Side-chain replacements in a nanobody designed against a DUF4031 protein

The target is a DUF4031 domain-containing protein from Micrococcales: MTVYVDNAYIPAKVRSGSFVHDSRWCHMTADSTEELITFAVGLGLQPKYIQHRGTWKEHFDVTESKRRLAVTKGAVEVSYRDHVMAMAQRRTTDSGTKDKKSVEPQTPQ

The starting nanobody, numbered sequentially along its chain: QVQLVETGGGLVQPGGSLKLSCAASGSTVSDYDMGWYRQAPGKQRELVATMFSKGFIYSEDSVKGRFTISRDNAKNTVYLQMNSLKPEDTAVYYCNAFNLWGRGPDYWGQGTQVTVSS

A model of the two together, with the target as the first chain:
């Protein structure tokens, strides 16, 4: 069971009540959906915030502070470059059907 | 709506070269992660090479050193230069535009046939 967090540190503004805060966001993935959700719940993230569940793009967006907590709890740090390369490889194994998930455009079938 | 059209496929002898083109319309190729995939009959579609929007390039080990992905933003076109072709490179080659972390559908071309045969 392995959970990964990258170092993307993408700047974004996050609203908290009437205030807007500067934030930096990274991506968190795992070897399986179950591992990813279980780990995210342990960080205090709700399962409904998972992105692209069940697809090769499946991940959580995590703030810089949640990233640090994830590392403390055993997530493996990866560079952004290595993370995107790994995701590209996941797509190769994920695309075994003629039809993608029903919400995505497909190649000729 | 993005449309992708692949051209440049054909029949070539082992050791030969081909250059595939993927012309895009409806959006700018530099805003997307752009990939080349291939599918041989009875096999799963496999990644060949990807040019990520931030400029990183990934190539599968089986084609590394032989295939080169490139982009011409003025022509809104992505290329796959294929050298030292082998019979196992025979497949339909597809161009793909996607956003790795973002929302929205993937876009795929209709594919172009590459056949490497002696």
């Amino acid at each position: 069971m392995t959970v990964y967090v990258d170092n993307a540190y993408i700047p974004a503004k996050v609203r908290s009540g009437s205030f807007v805060h500067d934030s930096r966001w990274c991506h968190m993935t795992a070897d399986s959906t179950e591992e990813l959700i279980t780990f995210a719940v342990g960080l205090g993230l709700q399962p409904k915030y998972i992105q692209h569940r069940g697809t090769w793009k499946e991940h959580f967006d995590v703030t810089e502070s949640k990233r640090r907590l994830a590392v403390t709890k055993g997530a493996v740090e990866v560079s952004y470059r290595d993370h995107v390369m790994a995701m590209a490889q996941r797509r190769t194994t994920d695309s075994g059907t003629k039809d993608k998930k029903s919400v995505e455009p497909q190649t000729p079938q | 709506q993005v449309q992708l059209v692949e051209t440049g496929g054909g029949l070539v002898q082992p050791g030969g070269s081909l250059k595939l083109s993927c012309a895009a319309s409806g959006s700018t190729v530099s805003d997307y992660d752009m990939g080349w995939y291939r599918q041989a009959p009875g096999k799963q579609r496999e990644l060949v090479a990807t040019m990520f929007s931030k400029g990183f390039i990934y190539s599968e080990d089986s084609v590394k050193g032989r295939f080169t992905i490139s982009r011409d933003n003025a022509k809104n076109t992505v290329y796959l230069q294929m050298n030292s072709l082998k019979p196992e490179d025979t497949a339909v080659y597809y161009c793909n535009a996607f956003n790795l972390w973002g929302r929205g559908p993937d876009y795929w071309g209709q594919g172009t046939q590459v056949t490497v045969s002696s």

Every structure and every effect on binding described here comes from a computer prediction, not from a measurement.

1. The first replacement is L100W, in the binder's CDR3, where leucine rests against W56, V84 and M87 of the target. The variant is a much poorer predicted binder, and the starting design remains the current lead. The model cannot place it reliably on the target. A likely reason is that the space among these hydrophobic side chains accommodates a leucine but not a rigid double ring.

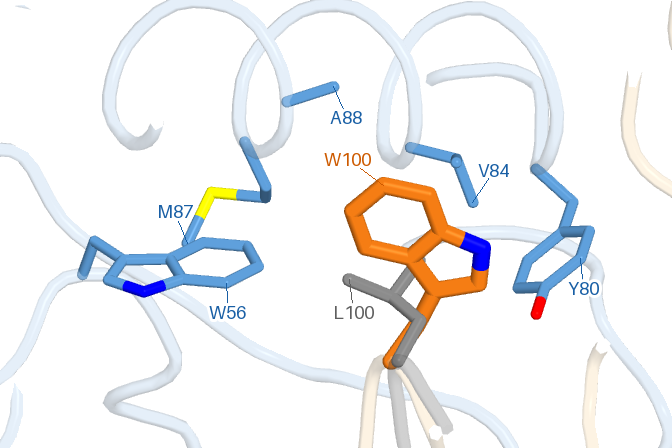
L100W, with the old side chain in gray, the new one in orange and target residues, including W56, V84 and M87, in blue. The close-ups each come from a single predicted structure, whose polar contacts are dashed; the description keeps to bonds found in a majority of the models.

2. F56Y and Y58W are made together in CDR2. The binder's F56 lies against target Y80 and R81, and its Y58 against M85 and Q89. The result is a better predicted binder and becomes the current lead. In a shifted pose, Y56 adds contact with M85, while W58 covers M85, A88, Q89 and T92 and hydrogen-bonds to Q89. Broader coverage of this helical surface may outweigh the losses, which include a salt bridge from binder D106 to target R91, but neither replacement can be credited alone.

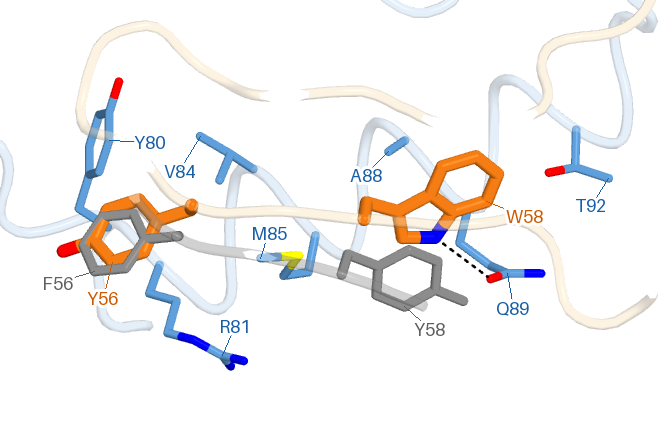
F56Y and Y58W beside target Y80, R81, M85, A88, Q89 and T92.

3. This step combines F52Y in CDR2 with N99Q in CDR3. F52 contacts the target's V84, whereas N99 only grazes its H52 and K57. The pair gives a better predicted binder, and both replacements are carried forward. Y52 reaches V84, M85 and A88, and Q99 makes a backbone hydrogen bond with K57. As the pose adjusts, binder W101 regains a contact with target H83 and W58 lets go of Q89. The gain could come from fuller packing by the tyrosine, better seating of CDR3, or both.

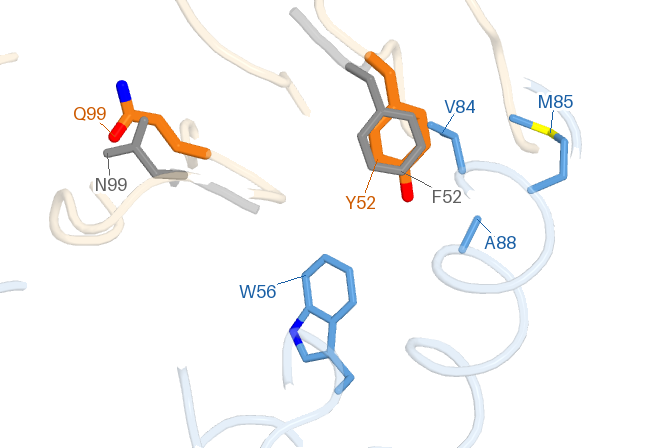
F52Y and N99Q with target W56, V84, M85 and A88.

4. K54N shortens and neutralizes a CDR2 side chain that leans on the target's Y80. This yields a better predicted binder, which takes over as the current lead. N54 touches both Y80 and V84, and the neighboring binder Y56 slides from Y80 and R81 onto V84 and M85. A salt bridge between binder D106 and target K57 is given up. Asparagine may let the loop settle more closely on the helix, and it removes a positive charge near the target's R81.

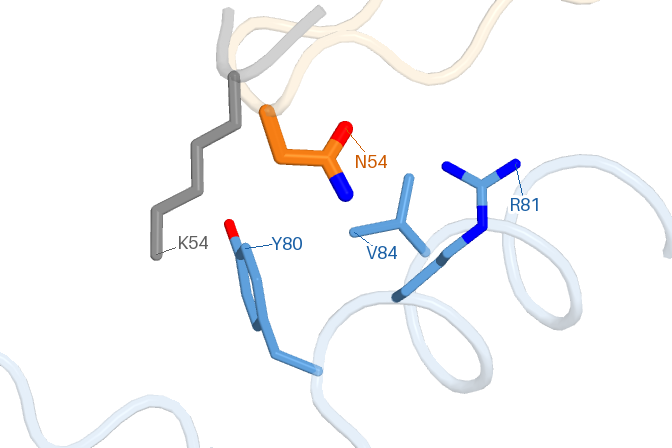
K54N next to target Y80, R81 and V84.

5. Y52F and N54R are tried together. In the current lead, Y52 sits on the target's V84 and A88 and now also hydrogen-bonds to R91, while N54 touches Y80 and V84. The variant is a poorer predicted binder and is set aside. F52 keeps only V84, R54 keeps only Y80, and the pose moves so that binder Y37 and T50 also lose their hydrogen bonds to R91. Phenylalanine lacks the hydroxyl needed for that bonding, and arginine restores a long cation at position 54, so either change may contribute.

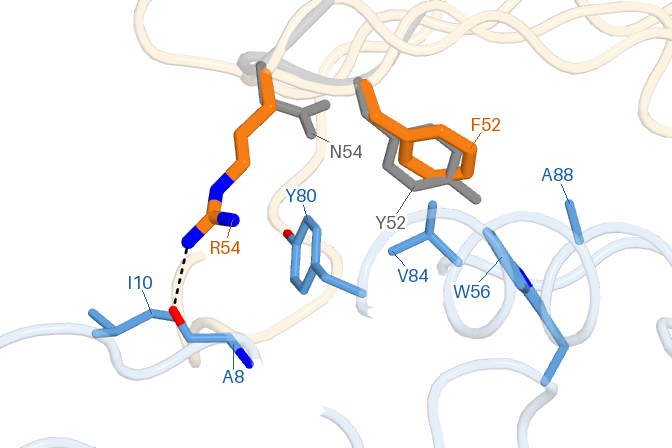
Y52F and N54R near target Y80, V84 and A88, with the old binder superimposed on the new pose.

6. Y52F is next paired with N54A, again altering the tyrosine that meets target V84, A88 and R91 and the asparagine that meets Y80 and V84. A much poorer predicted binder results, so the current lead stands. F52 retains V84 and A88, but neither it nor binder T50 bonds to R91, and A54 scarcely reaches Y80. Since this variant differs from the previous one only at position 54, the larger drop suggests that a side chain long enough to lie against Y80 is useful there.

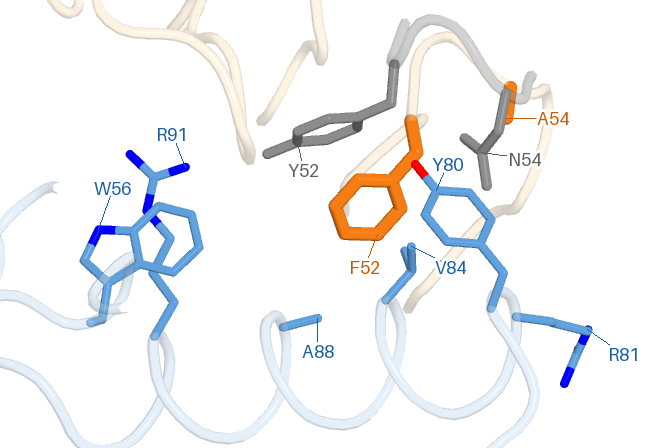
Y52F and N54A with target Y80, V84, A88 and R91.

7. F98R and L100T change two hydrophobic residues of CDR3. F98 contacts the target's W56 and R91, and L100 its W56, K57, V84 and M87. This is a much poorer predicted binder and is not kept. No dependable arrangement of the complex emerges. Arginine would bring a positive charge close to R91, and threonine would leave a greasy site partly unfilled, although the two effects cannot be separated.

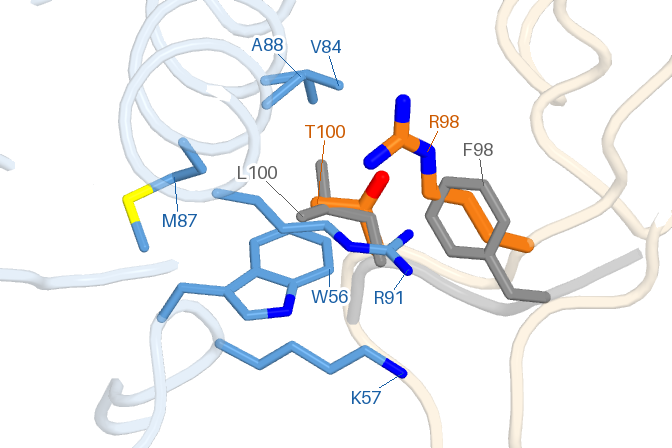
F98R and L100T among target W56, K57, V84, M87 and R91.

8. Y56R in CDR2 accompanies R103T in CDR3. The binder's Y56 covers target V84, M85 and A88, and its R103 hydrogen-bonds to Q51. Together they make a much poorer predicted binder, leaving the current lead in place. The model is unsure where the variant sits. A charged side chain is probably ill suited to the nonpolar patch under position 56, and threonine may be too short to reach Q51.

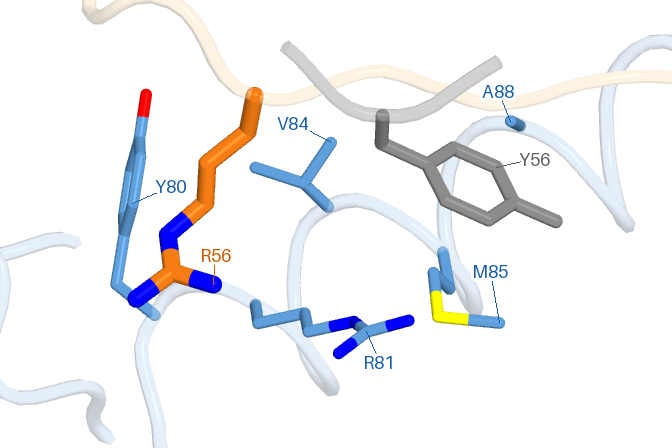
Y56R above target V84, M85 and A88.

9. R103Q alone exchanges the binder's arginine, which hydrogen-bonds to target Q51, for a neutral amide. The variant is a much poorer predicted binder and is dropped. Yet Q103 keeps a hydrogen bond to Q51 and also rests against it, and the only loss elsewhere is the bond from binder Y52 to target R91. These contacts do not readily explain so large a decline.

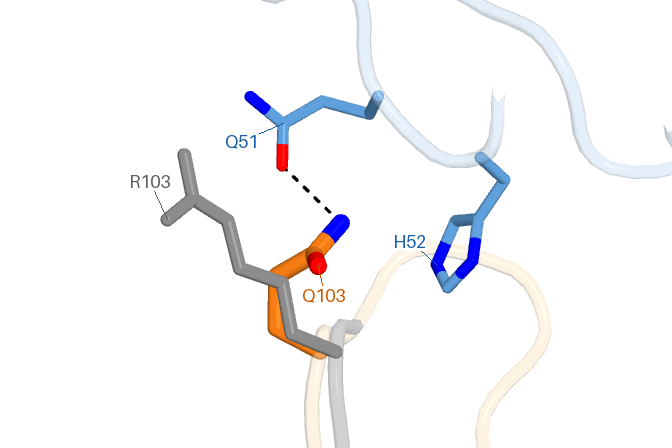
R103Q beside target Q51 and H52.

10. G102P alters a CDR3 glycine whose backbone hydrogen-bonds to the target's H52. Here the outcome is a much poorer predicted binder, and glycine stays. The variant finds no well-defined position on the target. Proline has no backbone NH and cannot adopt many of the angles open to glycine, so it probably disturbs the loop that presents the binder's L100 and W101.

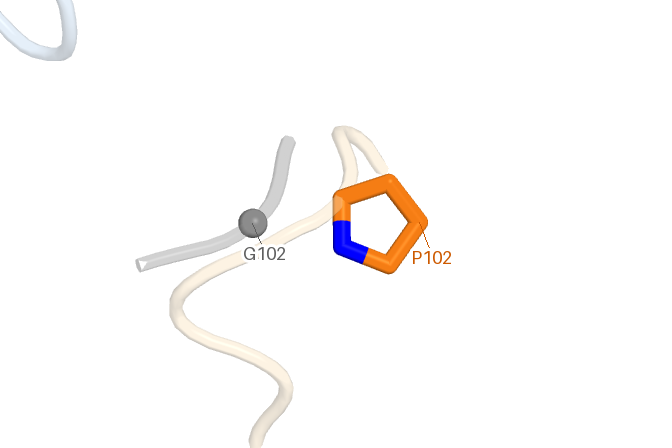
G102P, with the variant superimposed on the earlier design's pose and no target residue near enough to be drawn.

11. Y52N puts a small polar side chain in place of the binder's ring that spans target V84 and A88 and bonds to R91. It makes a much poorer predicted binder and is not adopted. N52 only brushes Y80. In the shifted pose, binder N96 gains a hydrogen bond to R91, but T50 loses its own and N54 leaves V84. Asparagine appears too short and polar to do the tyrosine's work of covering the helix while reaching the arginine.

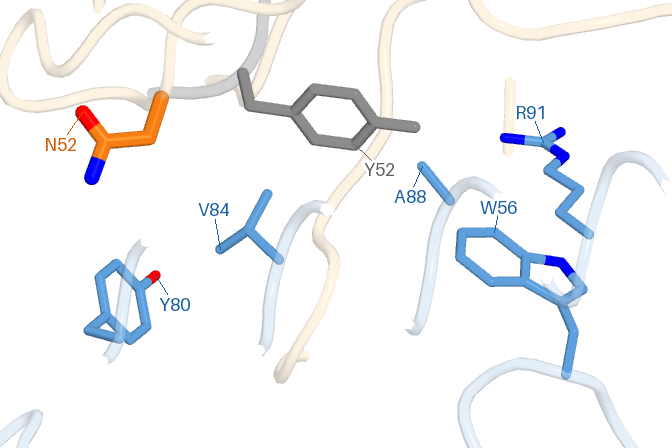
Y52N with target Y80, V84, A88 and R91.

12. Y56G and W58T remove two aromatic rings from CDR2, the first lying on target V84, M85 and A88 and the second on T92. The double replacement is a much poorer predicted binder, and both rings are retained. The pose shifts, with G56 hardly meeting R81 and M85, and T58 only skimming M85 and A88. The lost coverage of the helix is the likely cause, though each position's share is unknown.

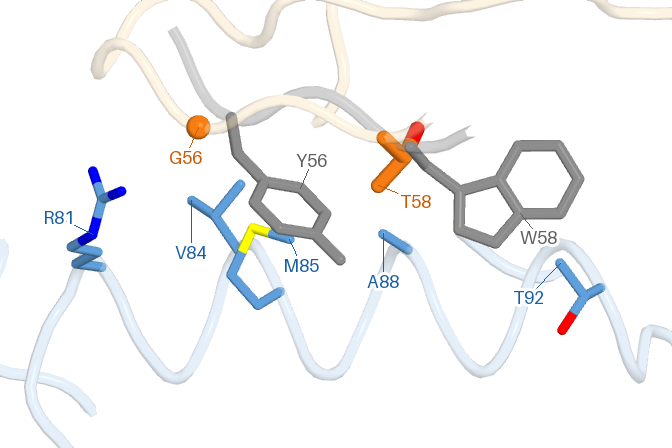
Y56G and W58T along target R81, V84, M85, A88 and T92.

13. Y52W enlarges the binder's aromatic side chain that contacts target V84, A88 and R91. Compared with the current lead, which stays, it is a much poorer predicted binder. The model offers no trustworthy placement. Aromatic character alone seems insufficient: the wider indole may crowd the site, and it has no hydroxyl to offer R91.

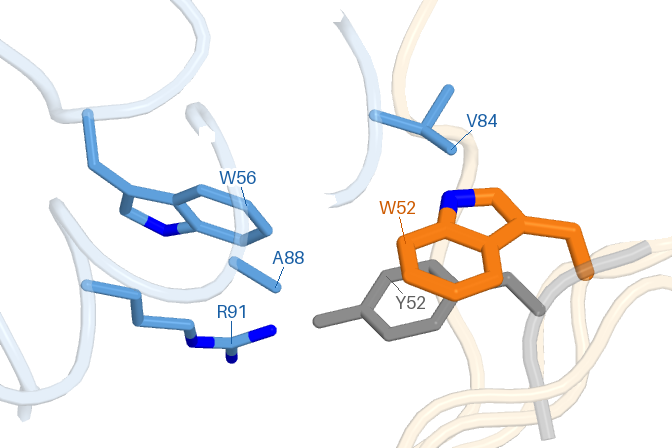
Y52W near target W56, V84, A88 and R91.

14. Y56D introduces a carboxylate where the binder's tyrosine lies across target V84, M85 and A88. The variant is a much poorer predicted binder and is discarded. Its position on the target is uncertain. Although the target's R81 is nearby, the surface beneath this residue is nonpolar, and burying a charge there is likely to be costly. This reading also fits the earlier variants carrying arginine or glycine here, neither of which supplies a ring.

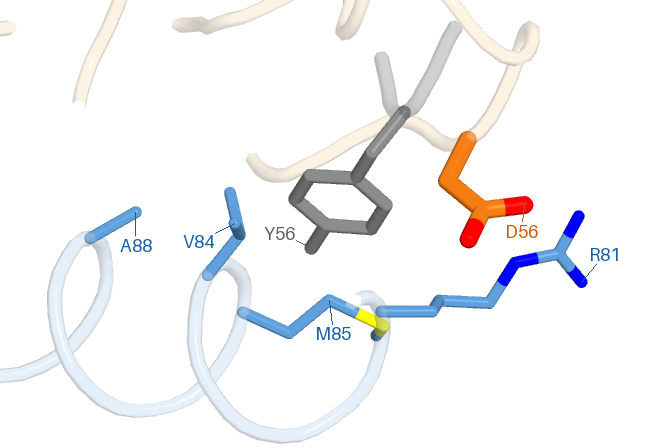
Y56D with target R81, V84, M85 and A88.

15. W101N replaces the CDR3 tryptophan that nestles among target H27, H59, Y80, H83 and M87 and hydrogen-bonds to Y80. What results is a much poorer predicted binder, so tryptophan is kept. The complex can no longer be modelled with confidence. Asparagine can form hydrogen bonds but cannot fill a pocket lined with rings, which suggests that the tryptophan serves as an anchor.

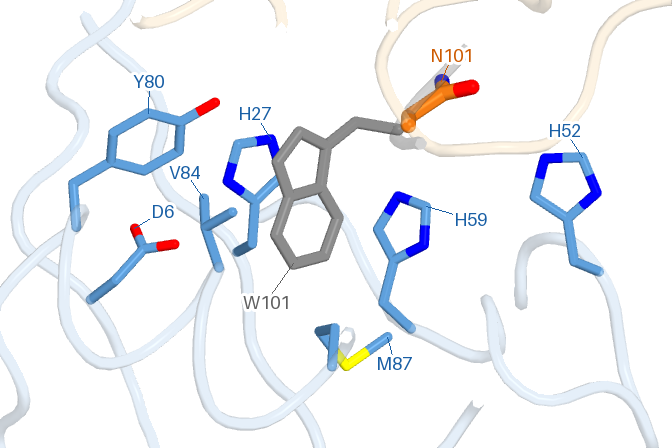
W101N among target H27, H59, Y80 and M87, with the variant superimposed on the earlier design's pose.

16. Y52I and R103N change the binder's tyrosine at target V84, A88 and R91 and its arginine at Q51. The combination is a much poorer predicted binder, and the current lead is unchanged. No reliable binding geometry is found. Isoleucine is hydrophobic but cannot hydrogen-bond to R91, and asparagine lacks arginine's length and charge. Either could be responsible, as both positions also prove sensitive to single replacements.

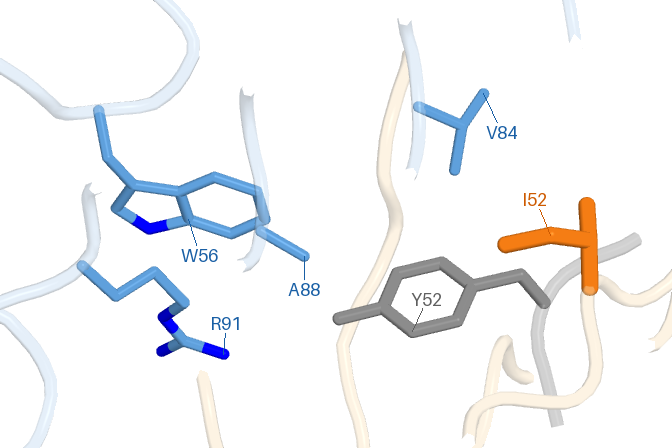
Y52I beside target W56, V84, A88 and R91.

The best design overall is the lead from step 4, carrying F52Y, K54N, F56Y, Y58W and N99Q. It is a much better predicted binder than the start, and its interface is modelled with confidence.

Final sequence: QVQLVETGGGLVQPGGSLKLSCAASGSTVSDYDMGWYRQAPGKQRELVATMYSNGYIWSEDSVKGRFTISRDNAKNTVYLQMNSLKPEDTAVYYCNAFQLWGRGPDYWGQGTQVTVSS

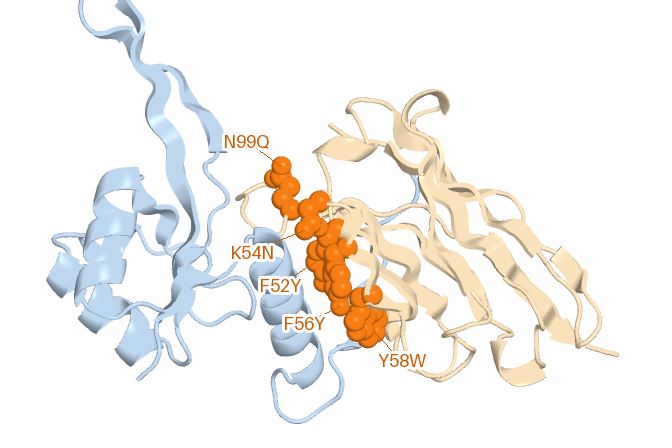
The whole final complex, with the target in pale blue, the binder in pale orange and the side chains that differ from the start as orange spheres.

For this target, the predictions favor a hydrophobic CDR3 anchor. The binder's W101 fills the pocket formed by target H27, H59, Y80, H83 and M87, while L100 fits between target W56, V84 and M87, with F98 alongside. Glycine at binder position 102 and backbone hydrogen bonds to target H52 and K57 appear to hold the loop in place. Arginine is preferred at position 103, for reasons the contacts leave unclear.

Along the target's helical surface from Y80 to T92, the predictions favor aromatic rings at binder positions 52, 56 and 58 and a compact, neutral asparagine at 54. Tyrosine suits position 52 best of the residues tried, probably because it both covers V84 and A88 and joins binder Y37 and T50 in hydrogen-bonding to R91. They disfavor charges over the V84, M85 and A88 patch, small side chains in place of the interface rings, tryptophan at binder positions 52 or 100, and proline at 102.